Editing a minibinder for a STAS/SEC14 domain protein

The target is a STAS/SEC14 domain-containing protein from Hymenobacter.

Target sequence: MNHFSSPYLTIDYLAEPRILVGRWWRSVMPFELHRGYAALLNAAVSRRCRFWLVDLSTRAGGVDAADVQWMLSDFFPQLPARLKRPAYLAYLMAPHQLAGVLANPGIPALTYFDGRPYRIERFTTQADALEWLQHCRQQDARARRRKTAPQ

Starting binder: MTEEEEEEARENVRLIRQIAKVLRELAASGDDSPEVRRREDALLEVYNRLARALRKAQRKKEES

A model of the two together, with the target as the first chain:
């Protein structure tokens, strides 16, 4: 198990099923958020991994609107530039966290991400998140064969 | 996907947006009673079923 560890974020690469796992353990200040996501992206580039499980389920507190705005405006746009191909991020949340996300008008609906060079989905069980990531991997591989097939 | 399946998916997106609206109204009320909590839990259960159905429909569309 490859790992990067700090008091607020643990990053692991799981060779089976070849996913990057980022687990956030507590609420963070903006500098911690930016540093943690930078570390997660650096690990993803090093491992050439575009399929991430981002686990928020054990952190206390709700989703901060300012953090979401930074991710939408600054972090998510980095994904295509750094990874060169679509990234797939499965967010794992406790039920109360998901209710807070759905109740917050500052957080976009799922359809906001339609057509972007990355996909975000939210889950309350790890089984559903992993199933979704495996489907994404299969579809991504099919799309890549169609685009890069020798002529 | 069939036309009927595509329409069902659009309806499921509409229903998810309605659930989000109700959750926002409940949060704005400030009411943290067990009754409100049970309503939130029920809405989340419906949301999860709809989201699972939407993921299944998207999977079928991408496979065709």

Every structure and every effect on binding described here is predicted by computation, not measured.

1. What happens with phenylalanine in place of the binder's Leu44, which rests on the target's Pro95 and Leu98 from helix 2? Predicted affinity falls, and the starting binder remains the working design. The mutant has no reliable placement on the target. A rigid ring may fit this hydrophobic patch less well than leucine.

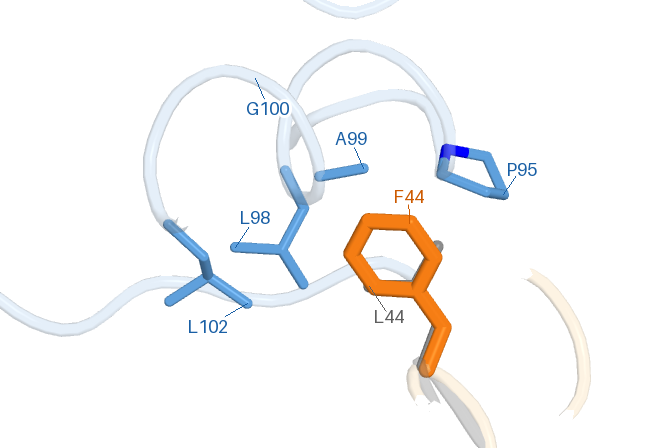
Phenylalanine (orange) in place of Leu44 (gray), overlaid on the earlier pose near target Pro95 and Leu98 (blue). The close-ups each come from a single predicted structure, whose polar contacts are dashed; the text follows the consensus of the predictions, so the two can differ.

2. What about phenylalanine in place of both Leu44 and Glu62? The binder's Glu62 forms a salt bridge with target Arg119 and hydrogen bonds with target His135 and Gln139. This mutant is predicted to bind more weakly. Its pose is uncertain, and since Phe44 alone is already unfavorable, the effect of Phe62 is unknown.

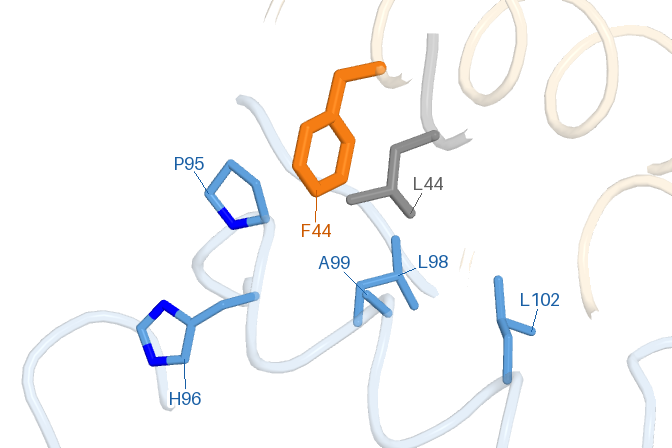
Phenylalanine in place of Leu44, with target Pro95, His96 and Leu98.

3. How does the binder fare with valine in place of Arg24, a helix 1 residue lying against target Ala103 and Pro105? Predicted binding is weaker, and no dependable pose emerges. Valine may be too short to cover that surface, and it also favors helices less than arginine does.

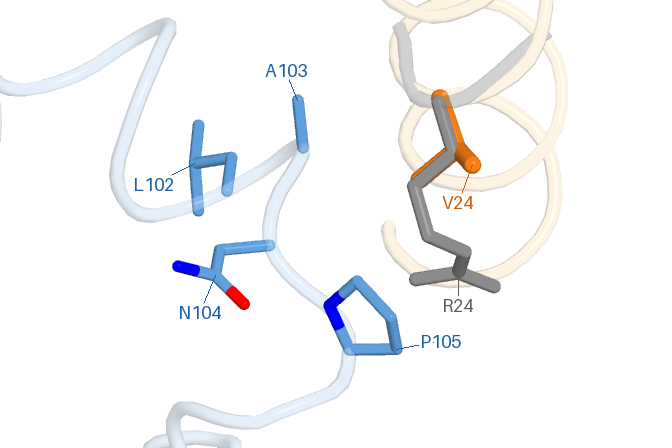
Valine in place of Arg24, overlaid on the earlier pose near target Ala103 and Pro105.

4. What comes of tryptophan in place of Arg52, the helix 2 partner of target Asp128 in a salt bridge? The mutant is predicted to bind worse. Its position is unresolved, but a neutral ring cannot pair with aspartate's charge, which probably contributes.

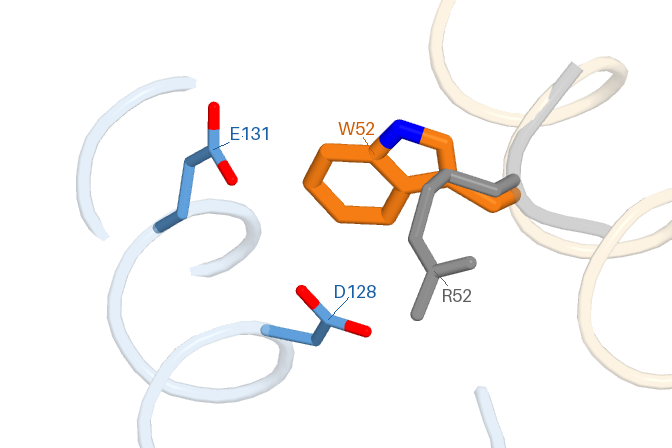
Tryptophan in place of Arg52, overlaid on the earlier pose near target Asp128 and Glu131.

5. What is the effect of valine in place of Ile16, in helix 1 with no lasting target contact? Predicted affinity drops, and the pose becomes uncertain. Contacts do not explain this; the smaller side chain might loosen the binder's own packing.

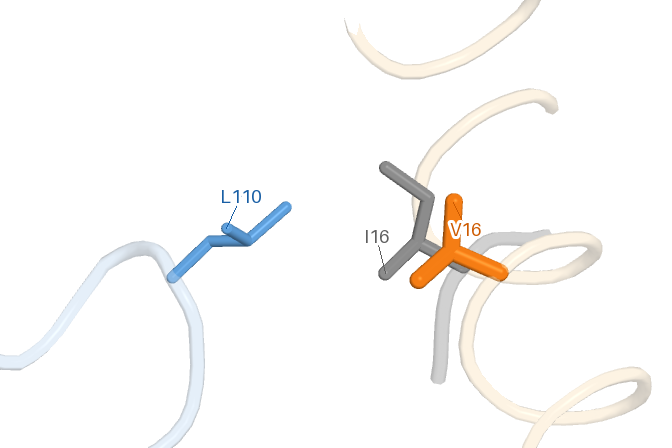
Valine in place of Ile16, with target Leu110.

6. And tyrosine in place of Glu62, which meets target Arg119, His135 and Gln139 from the end of helix 2? Predicted binding weakens, with no trustworthy pose. Tyrosine can form hydrogen bonds but has no negative charge, so the salt bridge to Arg119 may be what is missed.

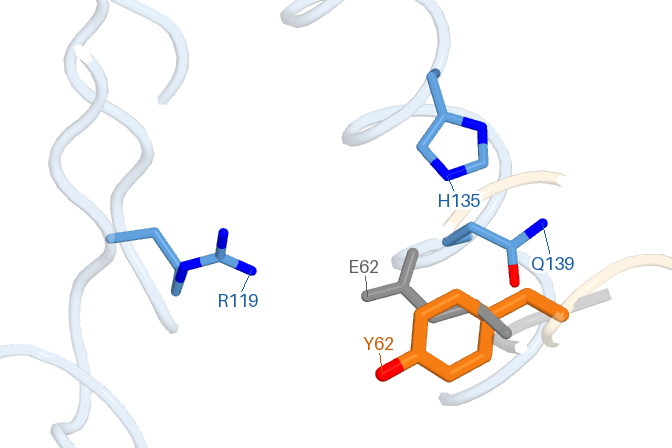
Tyrosine in place of Glu62, with target Arg119, His135 and Gln139.

7. Next door, what does asparagine do in place of Glu63, which leans on target His135? This mutant is predicted to bind more weakly and cannot be placed with confidence. Shorter and uncharged, asparagine may be a poorer match for a target helix that also carries Arg142.

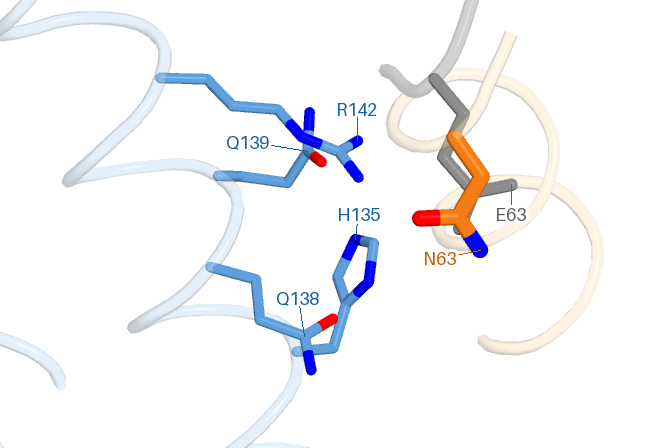
Asparagine in place of Glu63, overlaid on the earlier pose near target His135, Gln139 and Arg142.

8. What follows from tyrosine in place of Asn48, a helix 2 residue that only grazes target Leu98 and Thr124? Predicted affinity falls. The binder finds no clear position, perhaps because this spot lacks room for an aromatic ring.

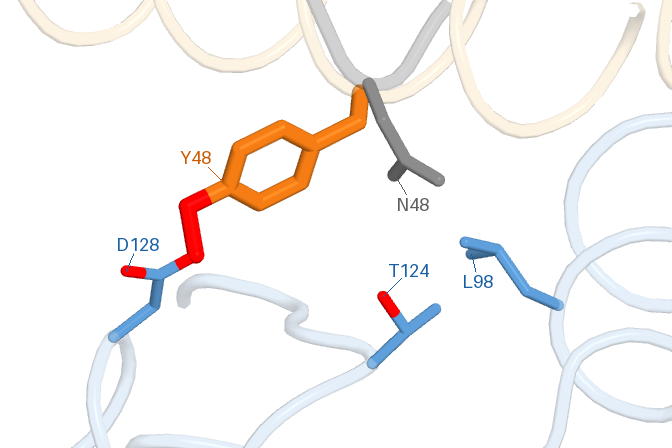
Tyrosine in place of Asn48, with target Leu98, Thr124 and Asp128.

9. How about leucine in place of Arg55, which extends from helix 2 to lie on target Phe123 and pair with target Asp128? The prediction is for weaker binding, with an unsettled pose. Leucine could suit the phenylalanine, but it probably lacks the reach and charge that the nearby acidic residues favor.

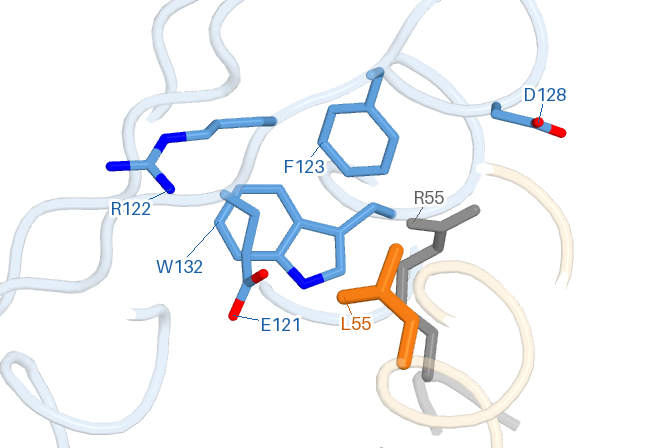
Leucine in place of Arg55, with target Glu121, Phe123 and Asp128.

10. What if the binder has valine in place of Arg55 and threonine in place of Glu62, the partners of target Asp128 and Arg119 respectively? It is predicted to bind worse, so the starting binder is still the working design. No credible pose is found. Each edit removes a salt-bridging charge and introduces a side chain less suited to helices, but their shares cannot be separated.

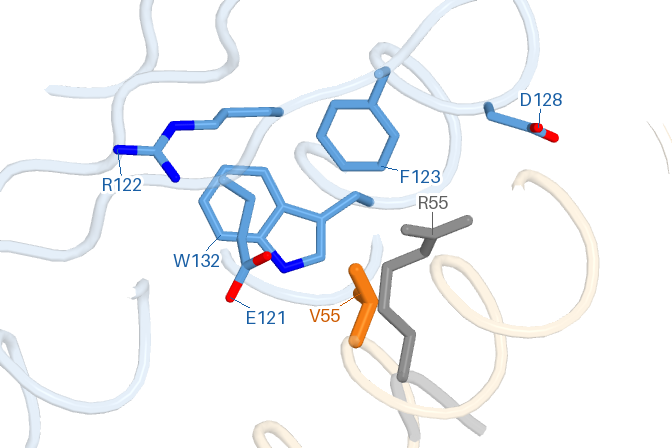
Valine in place of Arg55, with target Glu121, Phe123 and Asp128.

11. What happens with lysine in place of Ala27, a helix 1 residue that just brushes target Ala103? Predicted affinity rises, and this mutant becomes the working design. Lys27 itself makes no lasting target contact. Elsewhere, the binder's Arg17 gains hydrogen bonds to the backbone of target Leu102, Asn104 and Ile107, while the binder's Leu23 leaves Leu102. The benefit seems indirect, perhaps through a different seating of helix 1.

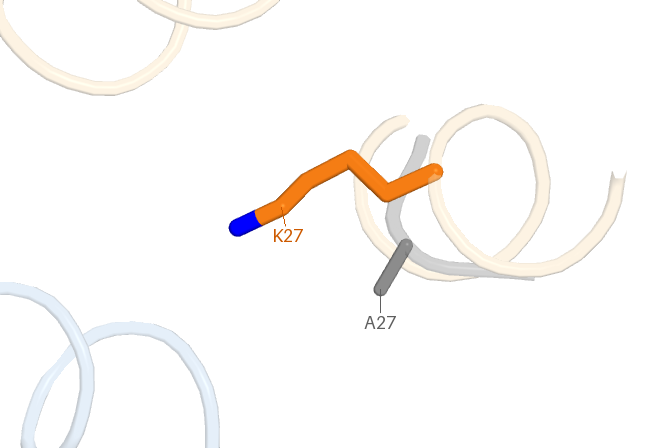
Lysine in place of Ala27, with the old binder overlaid on the new pose.

12. What does valine do in place of Ala9, early in helix 1 and without a regular target partner? Predicted binding is weaker than for the working design, and the pose is in doubt. The contacts offer no explanation.

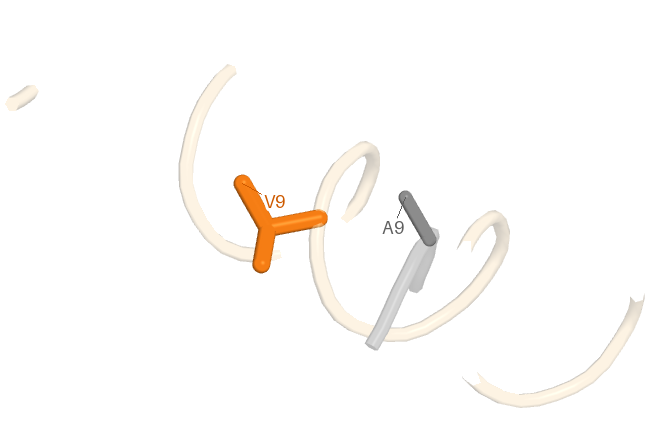
Valine in place of Ala9, with no target residue close enough to show.

13. How does the binder respond to methionine in place of Arg17 together with alanine in place of Glu40? Arg17 hydrogen-bonds to the backbone of target Val101, Leu102, Asn104 and Ile107, while Glu40, in helix 2, rests on target Ala99. Predicted affinity falls sharply, and no reliable pose remains. Methionine cannot donate those hydrogen bonds, a plausible cause, although the edit at 40 may also contribute.

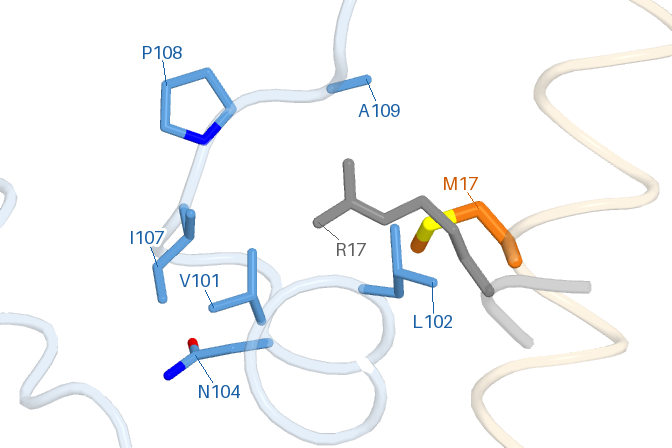
Methionine in place of Arg17, with target Val101, Leu102, Asn104 and Ile107.

14. What about arginine in place of Ala20, which sits in helix 1 against target Leu102 and Ala103? The mutant is predicted to bind far more tightly and becomes the working design, keeping Lys27. The pose shifts, and Arg20 lies on Leu102 while taking over the binder's Arg17 hydrogen bonds to the backbone of target Leu102, Asn104 and Ile107. The binder's Leu23 returns to Leu102, and its Arg55 gains contact with target Trp132. Where a target helix ends in a loop, free carbonyls suit arginine's guanidinium group, and reaching them from position 20 probably lets both binder helices sit better.

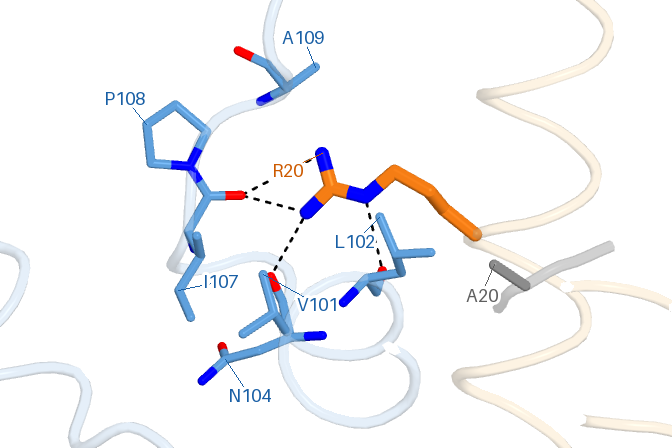
Arginine in place of Ala20 near target Leu102, Asn104 and Ile107, with the old binder overlaid on the new pose.

15. What results from methionine in place of Ala51, a helix 2 residue with no persistent target contact? Predicted binding weakens. Met51 only skims target Leu110 and Glu121. The binder's Arg20 gains contact with target Ala109 but loses its hydrogen bond to target Asn104, and the binder's Arg55 comes off Glu121. The added bulk appears to disturb more useful contacts than it makes.

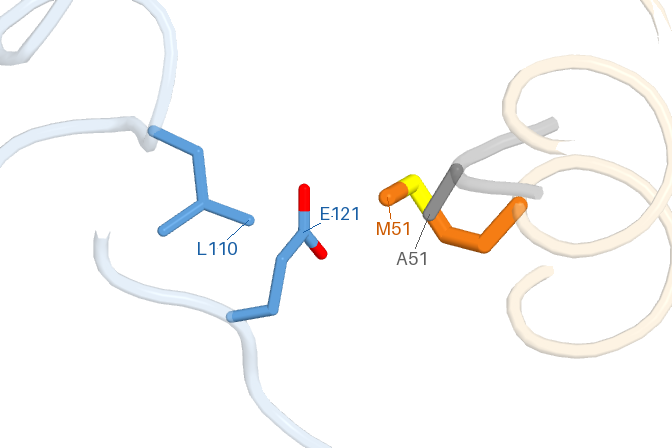
Methionine in place of Ala51, with target Leu110 and Glu121.

16. What happens with lysine in place of Arg20 and leucine in place of Glu63? Arg20 holds the target backbone at Leu102, Asn104 and Ile107, and Glu63 now hydrogen-bonds to target Gln139 and pairs with target Arg142. The mutant is predicted to bind worse. It takes a different pose, in which neither new residue keeps a target contact. Lysine retains the charge but lacks arginine's broad fan of donors, and leucine cannot form a salt bridge; either loss could be responsible.

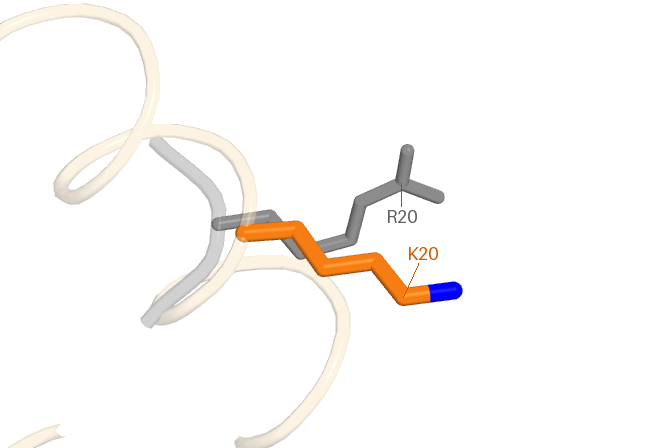
Lysine in place of Arg20, with the old binder overlaid on the new pose.

17. And valine in place of Ala9, which has no regular target partner, combined with methionine in place of Asp41, which grazes target Pro95 from helix 2? Predicted binding is stronger, and both edits join the working design. Val9 still has no lasting target contact, while Met41 settles against Pro95. A flexible nonpolar chain plausibly suits the proline ring better than a carboxylate. Still, Met41 is never tried alone, and the solo test of Val9 used an earlier design, so neither can take the credit.

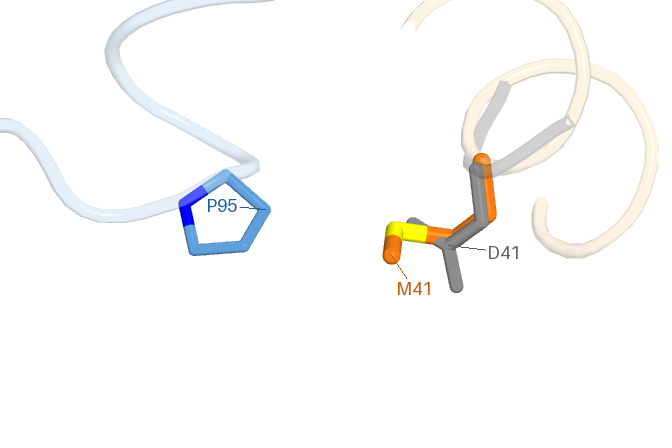
Methionine in place of Asp41, with target Pro95.

18. What does phenylalanine do in place of Asn48, which lightly touches target Leu98 and Thr124? Predicted affinity falls, and the working design stands. The binder adopts another pose, with Phe48 making no sustained target contact. Together with the tyrosine mutant, this suggests that a ring is too bulky here.

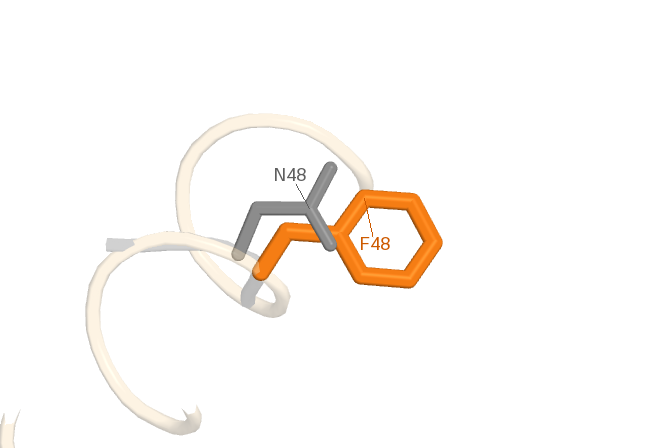
Phenylalanine in place of Asn48, with the old binder overlaid on the new pose.

The best design overall carries Val9, Arg20, Lys27 and Met41. It is predicted to bind far better than the starting binder, and its interface is modelled with confidence.

Final binder: MTEEEEEEVRENVRLIRQIRKVLRELKASGDDSPEVRRREMALLEVYNRLARALRKAQRKKEES

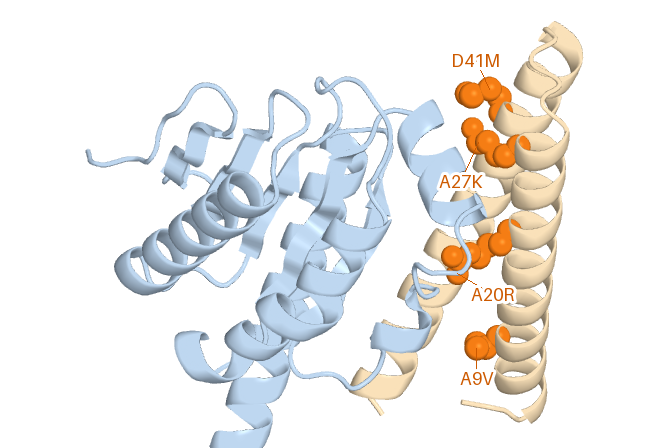
The final complex, with the target pale blue, the binder pale orange and the changed side chains as orange spheres.

What does this target want from a binder? The predictions favor, above all, arginine at binder position 20, donating hydrogen bonds to the target backbone at Leu102, Asn104 and Ile107. Around it they favor nonpolar cover for the target helix: Leu23 on Leu102 and Ala103, Met41 on Pro95, Leu44 on Pro95, Leu98 and Ala99, and Tyr47 on Leu98 and Leu102. The binder's long Arg24 covers target Ala103 and Pro105, and its Lys27 seems to help indirectly.

Further along helix 2, the predictions favor long, charged side chains. The binder's Arg52 pairs with target Asp128, Arg55 with target Glu121 while lying on Phe123 and Trp132, Glu62 with target Arg119, and Glu63 with target Arg142. The binder's Arg59 meets target His135 and Gln139. The predictions argue against neutralizing the charge at binder positions 52, 55, 62 or 63, against aromatic rings at 44 or 48, against methionine at 51, and against valine at 16 or 24.